The starting design was a nanobody (VHH) that had no well-defined position on its target, ribonuclease P protein component 4 from a Candidatus Methanomethylophilaceae archaeon. All structures and binding outcomes described here came from computational prediction, and none was measured.

Target sequence: MSKRSSYKRKAEKVSKIAEERIGILTELAVVALRSGKKDRAARYVDISLRICRKTKVKMPKDFPFCKECLMPLIPGYNERVRVCREKVICTCDNCGNIKRIPYIREKRT

Starting nanobody: QVQLVESGGGLVQPGGSLRLSCAASGFTFDDYFVNWYRQVPGQGLEWVTSIYSSGFANYADSVKGRFTVSRDNPKSTVSLQMNSLKPEDTGVYYCMAKESYDYGEKHWGQGTQVTVSS

A model of the two together, with the target as the first chain:
């Protein structure tokens, strides 16, 4: 087995373990948020981000969170979403952070 | 062609049940965060439930214990089982699927009407 192939397999094992840990932590973050334990929710997200930096694994694409306060975000629950002509405006209810996203009009067929 | 289609709405008596379906065509739900919202005329959208790609779900307090959301990623469908329906549950139900919080496409259905009336 080449040195390059061995390194690739070790990196894949680390990534799988990290993804499993992050999955658990992000679920715990949502549970903590829904239980009113906001500090704990943010802590779980913070730990997940530290794992991502250490292992080069990315946060789950389907786990929205506030980049400022690290609160898990559920649109319509703890994140206000408004549509203004050409933009979607998202506001984190925990810290007030505002994100403005260009709006592509829903359609079709 | 990319589409997201809700179905299963209808008229039901208080205490009855309905099962809504949200089906994707032209894309898959594998990495999508899927949400259900409802809208009563004259009011804004109300968040009902969310389900992550893992199957982990959470619910608005007003529906917890009565509604169950589930997903079948291979079939690209999400279902919302609504039990013990109340007149307050009346509205147009929308599903929304989002691949990435920051830059992913959002897909909305056209909605399905649920009416709970005695």
């Amino acid at each position: 087995m080449s040195k390059r192939s061995s390194y690739k397999r070790k990196a894949e094992k680390v990534s799988k373990i990290a993804e499993e840990r992050i999955g658990i932590l992000t679920e715990l973050a949502v549970v903590a948020l829904r239980s009113g334990k906001k500090d704990r929710a943010a802590r779980y997200v913070d730990i997940s981000l530290r794992i991502c930096r250490k292992t080069k694994v990315k946060m789950p694409k389907d786990f929205p969170f506030c980049k400022e306060c690290l609160m898990p975000l559920i649109p319509g629950y703890n994140e206000r979403v408004r549509v203004c002509r050409e933009k979607v405006i998202c506001t984190c209810d925990n810290c007030g952070n505002i994100k403005r996203i260009p709006y592509i009009r829903e359609k079709r067929t | 062609q990319v589409q997201l289609v809700e179905s299963g709405g209808g008229l039901v008596q208080p205490g009855g049940s309905l099962r809504l379906s949200c089906a994707a065509s032209g894309f898959t739900f594998d990495d999508y965060f899927v949400n259900w919202y409802r809208q009563v005329p004259g009011q804004g959208l109300e968040w009902v439930t969310s389900i992550y790609s893992s199957g982990f779900a959470n619910y608005a307090d007003s529906v917890k214990g009565r509604f169950t959301v589930s997903r079948d990623n291979p079939k690209s469908t999400v279902s919302l089982q609504m039990n013990s329906l109340k007149p307050e549950d009346t509205g147009v139900y929308y599903c929304m699927a989002k691949e990435s919080y920051d830059y992913g496409e959002k897909h909305w259905g056209q909605g399905t009407q649920v009416t709970v009336s005695s």

Residues are numbered sequentially along each chain, without an antibody numbering scheme. Every substitution was in the nanobody, and each design was compared with the parent sequence, meaning the best one up to that point.

The first design, F33→Y/Y52→A/D102→E, was a predicted loss for binding. It added a hydroxyl in CDR1, removed an aromatic ring from CDR2 and lengthened an acidic side chain in CDR3. Neither it nor the parent docked convincingly, so no contact explained the difference, and the starting sequence was kept.

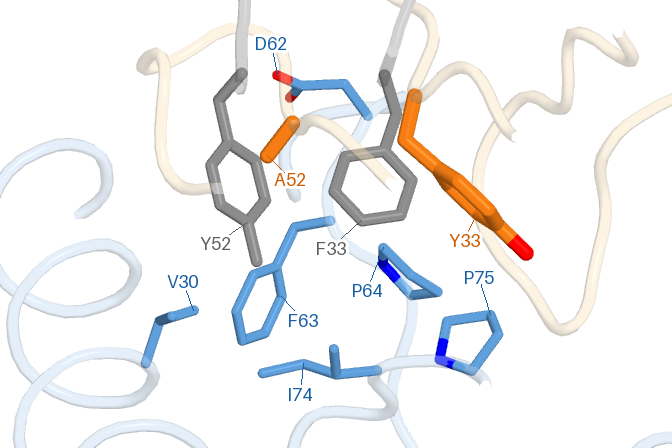
F33→Y and Y52→A near target V30, D62, F63 and P64, with old side chains in gray, new ones in orange and target residues in blue. Here and below, any dashes link polar atoms that lie close in one sampled model; the text follows the consensus of the predictions, so the two can differ.

With F33→Y applied alone, predicted binding was again reduced. The extra hydroxyl was therefore unfavorable in itself, although without a settled complex the reason could not be seen. F33 stayed.

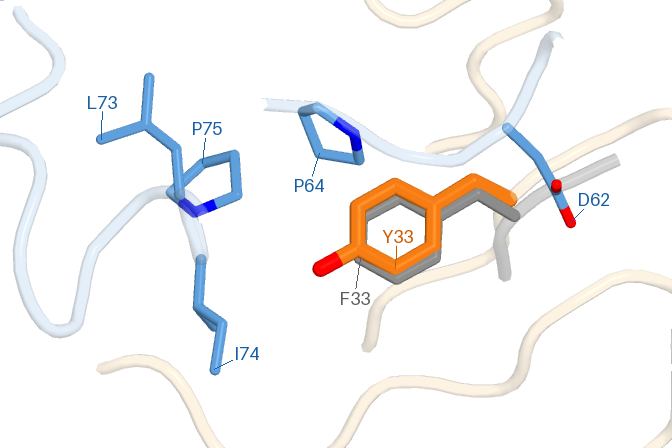
F33→Y with target D62, P64, L73, I74 and P75.

Grafting N58→L onto the parent sequence loosened its modelled grip on the target. This exchanged a hydrogen-bonding amide in CDR2 for a hydrophobic group of similar size. There was still no reliable interface to interpret, and N58 was retained.

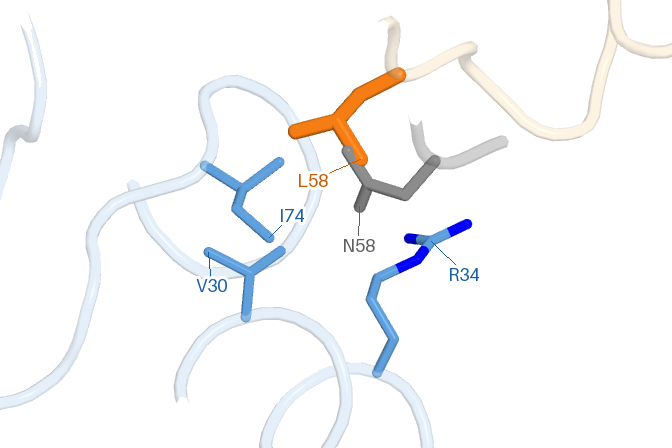
N58→L beside target V30, R34 and I74.

The effect of K98→I on predicted binding was a large improvement. The nanobody now settled into a defined position, with I98 in CDR3 just grazing target P75. So light a contact hardly accounted for the gain. More plausibly, a compact hydrophobic residue suited the neighborhood of the proline better than a charged lysine, or helped to shape CDR3. This design became the parent sequence.

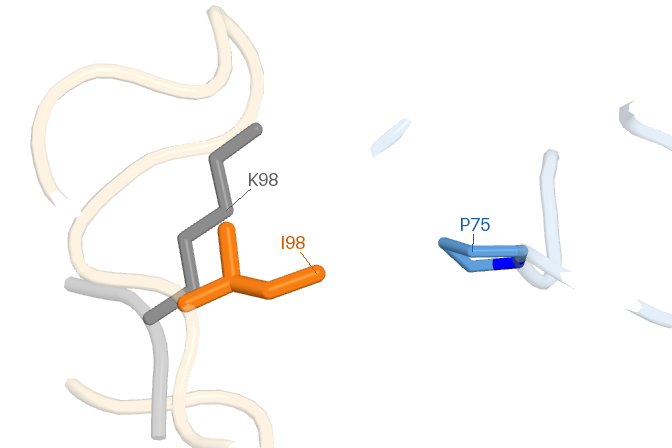
K98→I next to target P75.

Versus that parent, Y52→F/E99→Y/D102→M was predicted to bind far worse, and the defined binding mode disappeared. Y52 had rested against target D62 and F63, E99 had brushed target K61, and D102 had formed a salt bridge with target K67. Methionine could not replace that charge pair, but the other substitutions may have cost as much. None was kept.

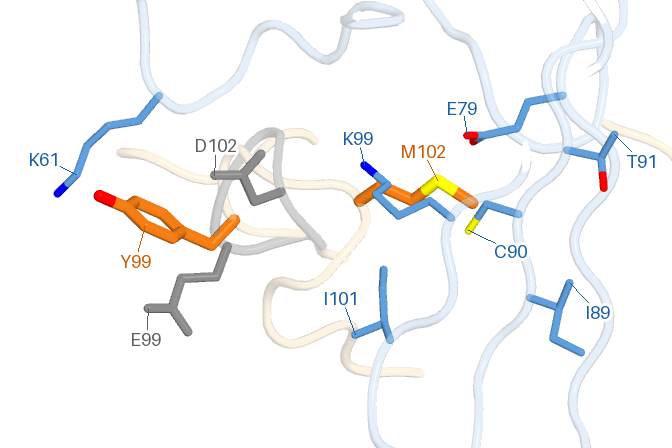
D102→M and E99→Y laid onto the earlier design's pose, with target K61, E79, I89, C90, T91, K99 and I101.

F33→Y, now in the I98 background, was a large predicted loss for binding. The phenylalanine had lain against target D62 and P64, and with tyrosine the nanobody no longer docked reliably. The likely reading was that this spot had no room, or no suitable partner, for a hydroxyl at the tip of the ring. The parent was unchanged.

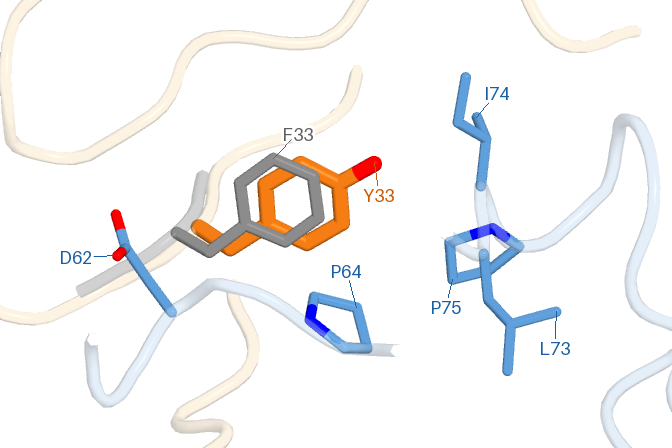
F33→Y in the I98 background, with target D62, P64, L73, I74 and P75.

With Y59→E/E99→K/Y103→F applied, predicted binding was enhanced. Position 59 in CDR2 kept its hydrogen bond to target R34, which used the nanobody backbone and so needed no particular side chain. Position 99 still only skimmed target K61, despite the charge reversal.

Y103 had packed against target P64, P75, E79, K99 and I101 and hydrogen-bonded to that glutamate, whereas F103 made no persistent contact. Nanobody Y101 also lost its packing on target F63 and K67. These contacts did not explain the gain, although an acidic residue near target R34 may have helped electrostatically. All three substitutions were carried forward.

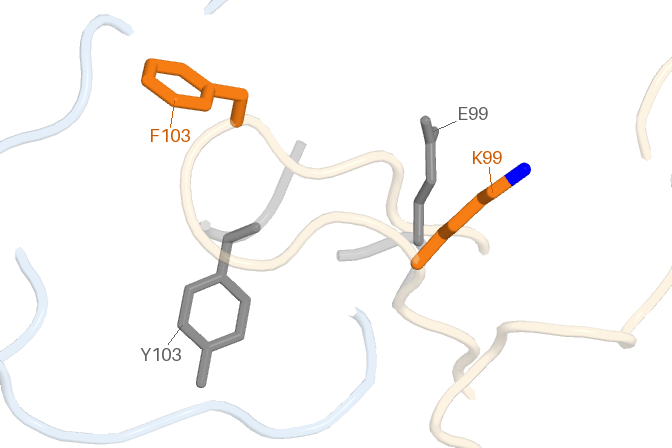
Y103→F and E99→K with the old binder laid onto the new pose, and no target residue close enough to be drawn.

Grafting S53→W onto the new parent greatly loosened its predicted grip. S53 in CDR2 had hydrogen-bonded to target D62 through both its backbone and its hydroxyl, a common way of holding a carboxylate. Tryptophan removed the hydroxyl and probably crowded the backbone out of reach as well. No convincing complex remained, and the serine stayed.

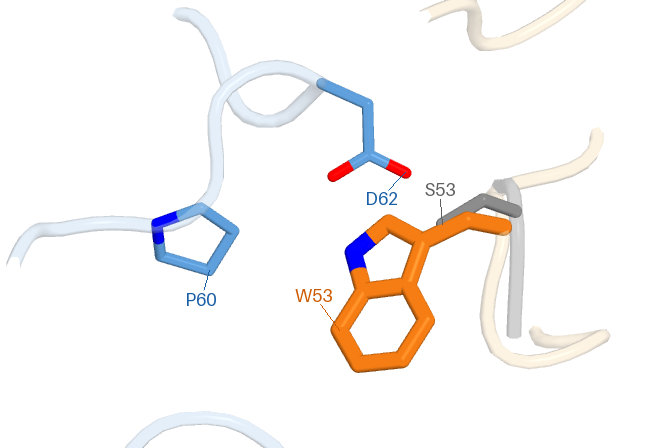
S53→W laid onto the earlier design's pose, beside target P60 and D62.

The effect of F33→L/K99→D/Y101→D on predicted binding was roughly neutral. Leucine covered target D62 and P64 as phenylalanine had, suggesting that position 33 did not need an aromatic ring. Position 99 remained at the margin of target K61. D101 gave up the tyrosine's packing on target P64 and its hydrogen bond to target E79, and only grazed K61.

The nanobody also shifted, bringing its S100 against target K61 and P64, with a hydrogen bond to the K61 backbone. Those gains may have offset the losses. With no clear advantage, the design was not adopted.

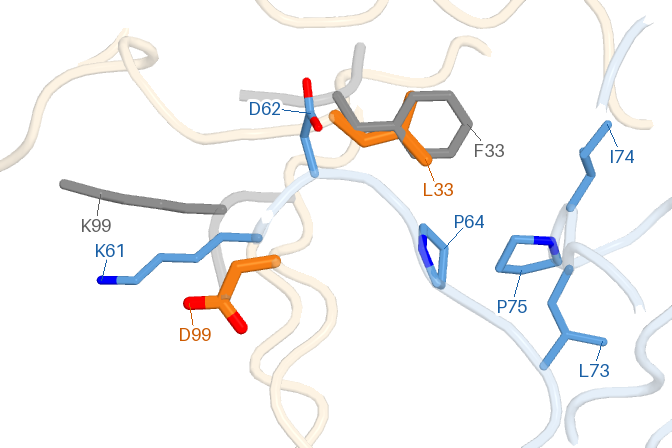
F33→L and K99→D with target K61, D62, P64, L73, I74 and P75.

Versus the parent sequence, D31→S/S53→I/Y101→K was computed to bind far worse and had no settled position. D31 in CDR1 had been only marginally in touch with target D62, while Y101 had engaged target P64 and E79. Isoleucine could not reproduce the serine's side-chain hydrogen bond to target D62, which made it a reasonable suspect, though not an isolated one. The parent stood.

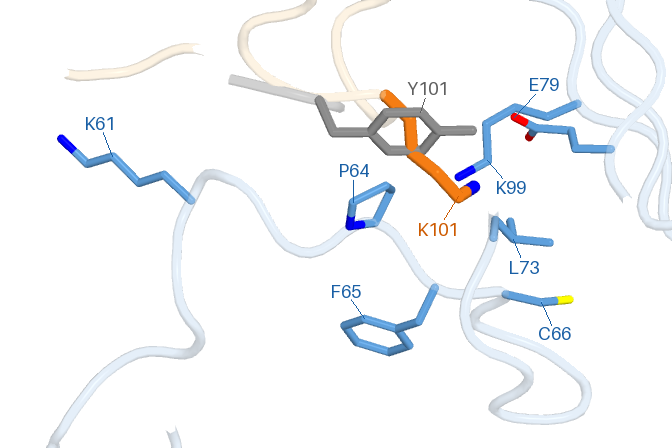
Y101→K among target K61, P64, F65, C66, L73, E79 and K99.

Y52→F/I98→W/S100→K was a large loss for predicted binding, again with no dependable complex. Y52 had sat against target V30, D62 and F63, I98 at the edge of target P75, and S100 at the edge of target K61. Tryptophan may have been too bulky, and the new lysine may have been repelled by the target's. Y52→F had now appeared in two unfavorable combinations, but never alone. The set was dropped.

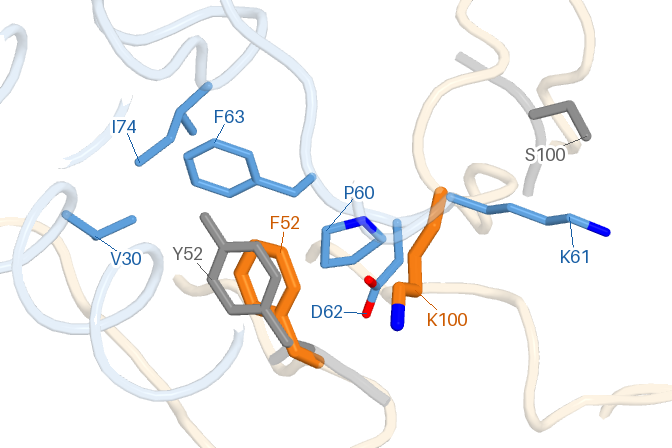
Y52→F and S100→K laid onto the earlier design's pose, with target V30, P60, K61, D62, F63 and I74.

With Y52→K/F56→K/K99→D applied, predicted binding was sharply reduced and the docking became uncertain. The two CDR2 rings had covered a largely hydrophobic surface, Y52 on target V30, D62 and F63, and F56 on the target helix at E27, V30 and V31. Lysines were presumably poor cover for it, even with acidic residues nearby. K99→D, which altered only a glancing contact with target K61, had already appeared in a neutral design and seemed the less likely cause. Nothing was carried forward.

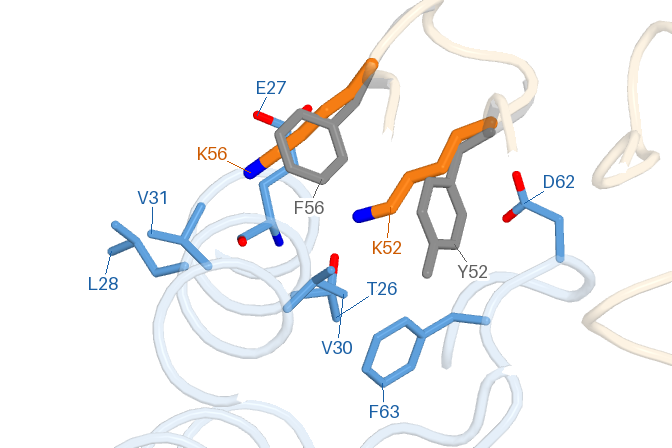
Y52→K and F56→K laid onto the earlier design's pose, near target E27, V30, V31, D62 and F63.

Grafting F56→M alone onto the parent sequence substantially loosened its modelled grip. The complex persisted, and methionine still reached target E27 and V30, but contact with V31 was lost, as was the hydrogen bond from nanobody N58 to target R34. New packing of nanobody Y101 on target E79 and K99 did not compensate. Hydrophobicity alone was apparently insufficient here, and the helix seemed to favor a broad, rigid ring. F56 was retained.

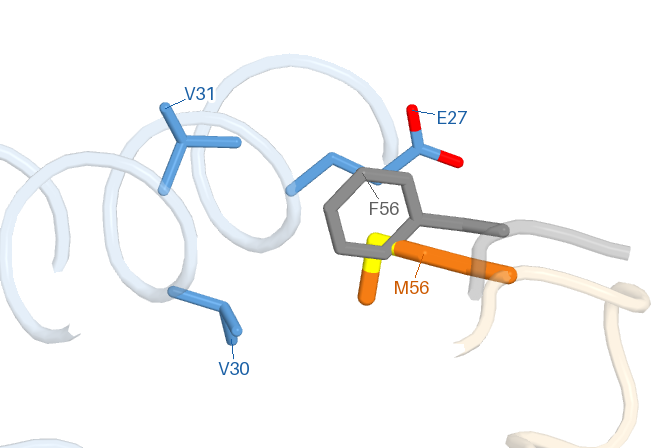
F56→M against target E27, V30 and V31.

The effect of F33→P on predicted binding was a large reduction, with no reliable placement on the target. Proline probably fell short of target D62 and P64, which both phenylalanine and leucine had reached, and it may also have distorted the backbone at the end of CDR1. It was not kept.

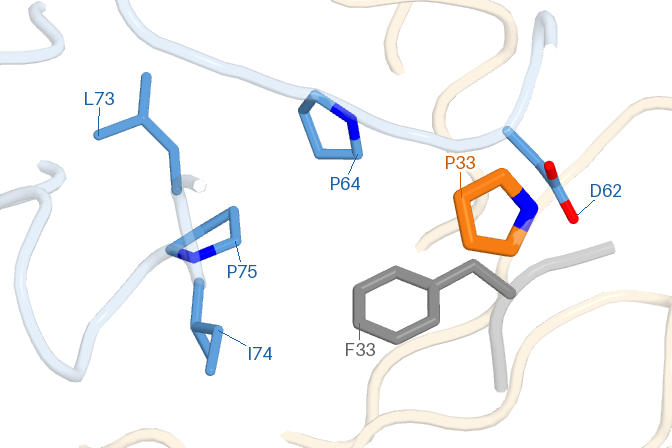
F33→P with target D62, P64, L73, I74 and P75.

Versus the parent, S53→T/K99→A/Y101→L was predicted to bind far worse and lacked a defined binding mode. Threonine kept a hydroxyl, but its extra methyl may have disturbed the close approach to target D62. Leucine could not supply the hydrogen bond from Y101 to target E79, and alanine removed a side chain that had scarcely reached target K61. Their shares could not be separated, and the parent remained.

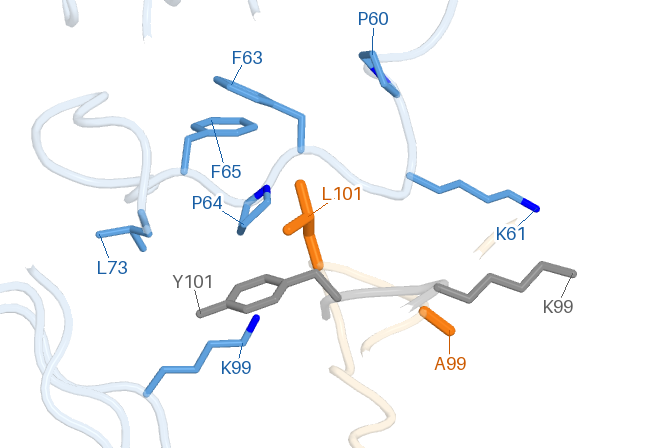
Y101→L and K99→A with target P60, K61, F63, P64, F65, L73 and K99.

F29→D/D30→N/F33→L, all in CDR1, was a large predicted gain for binding. Positions 29 and 30 made no lasting target contact before or after, and L33 packed on target D62 and P64 as F33 had. The new contacts came from the unchanged nanobody D31, which now hydrogen-bonded to the backbone of target K61 and D62, despite lying close to the like charge of D62. The substitutions may have let CDR1 settle closer to this target loop, but none could be credited alone. This design became the parent sequence.

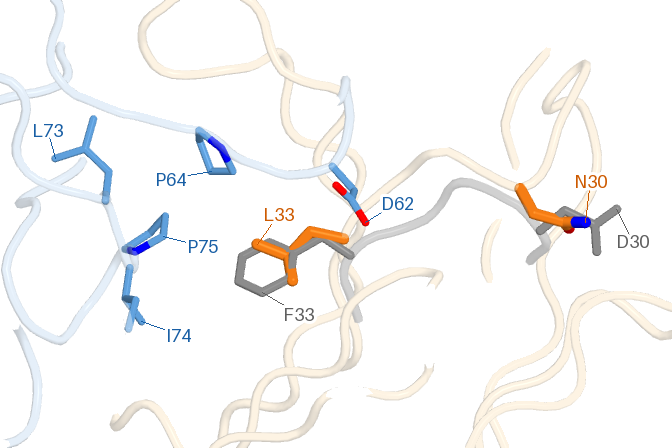
F33→L and D30→N with target D62, P64, L73, I74 and P75.

With F56→R/Y101→Q/F103→S applied, predicted binding was greatly reduced and the complex became ill-defined. In this parent, Y101 had no persistent target contact, while F103 had come to lie against target L73, E79, C90, T91, C92, N97 and K99. Serine was too small to cover that mostly strand-formed surface, and arginine replaced the ring on target E27, V30 and V31. Either change could plausibly have explained the loss, and the design was set aside.

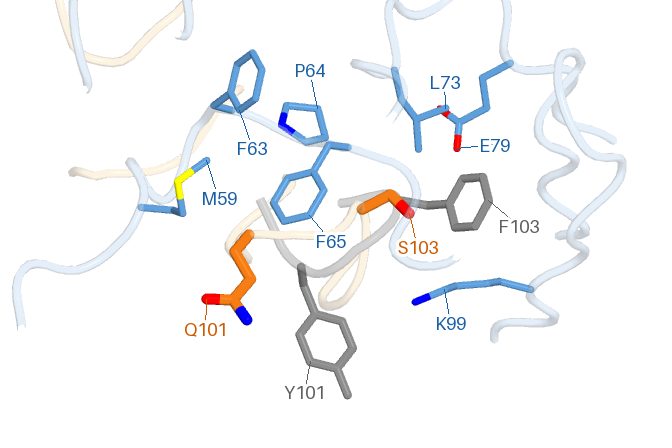
F103→S and Y101→Q with target M59, F63, P64, F65, L73, E79 and K99.

The best design overall therefore carried F29→D/D30→N/F33→L/Y59→E/K98→I/E99→K/Y103→F. It was predicted to bind far better than the start, with a confidently modelled interface.

Final nanobody: QVQLVESGGGLVQPGGSLRLSCAASGFTDNDYLVNWYRQVPGQGLEWVTSIYSSGFANEADSVKGRFTVSRDNPKSTVSLQMNSLKPEDTGVYYCMAIKSYDFGEKHWGQGTQVTVSS

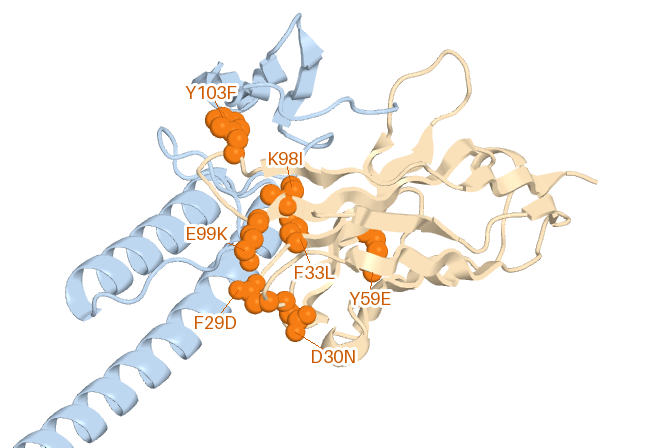
The final complex, with the target in pale blue, the nanobody in pale orange and side chains that differ from the start as orange spheres.

Taken together, the predictions favored a binder spanning the target's helix, loops and neighboring strands. On the helix, they favored a ring at nanobody position 56 over target V30 and V31, with Y52 bridging to target F63. Target R34 was held by nanobody W47, N58, the backbone of E59 and a salt bridge from framework D61. Along the target loop from K61 to F65, they favored a small hydrogen-bond donor at 53, leucine or phenylalanine at 33, and hydrogen bonds to the target backbone from D31, S100 and D102.

Around target P75, the predictions favored compact, hydrophobic I98, supported by nanobody M96 and framework Y37. On the target strands, the best model placed a phenylalanine at 103, with salt bridges from nanobody D102 to target K99 and from nanobody K106 to target E79. Position 99 of the nanobody appeared tolerant of either charge.

The clearest things to avoid, each tested singly, were lysine at 98, tyrosine or proline at 33, tryptophan at 53, methionine at 56 and, on less structural evidence, leucine at 58. Replacing Y52, putting a charge at 56 and shrinking F103 were also disfavored, though only in combination with other substitutions.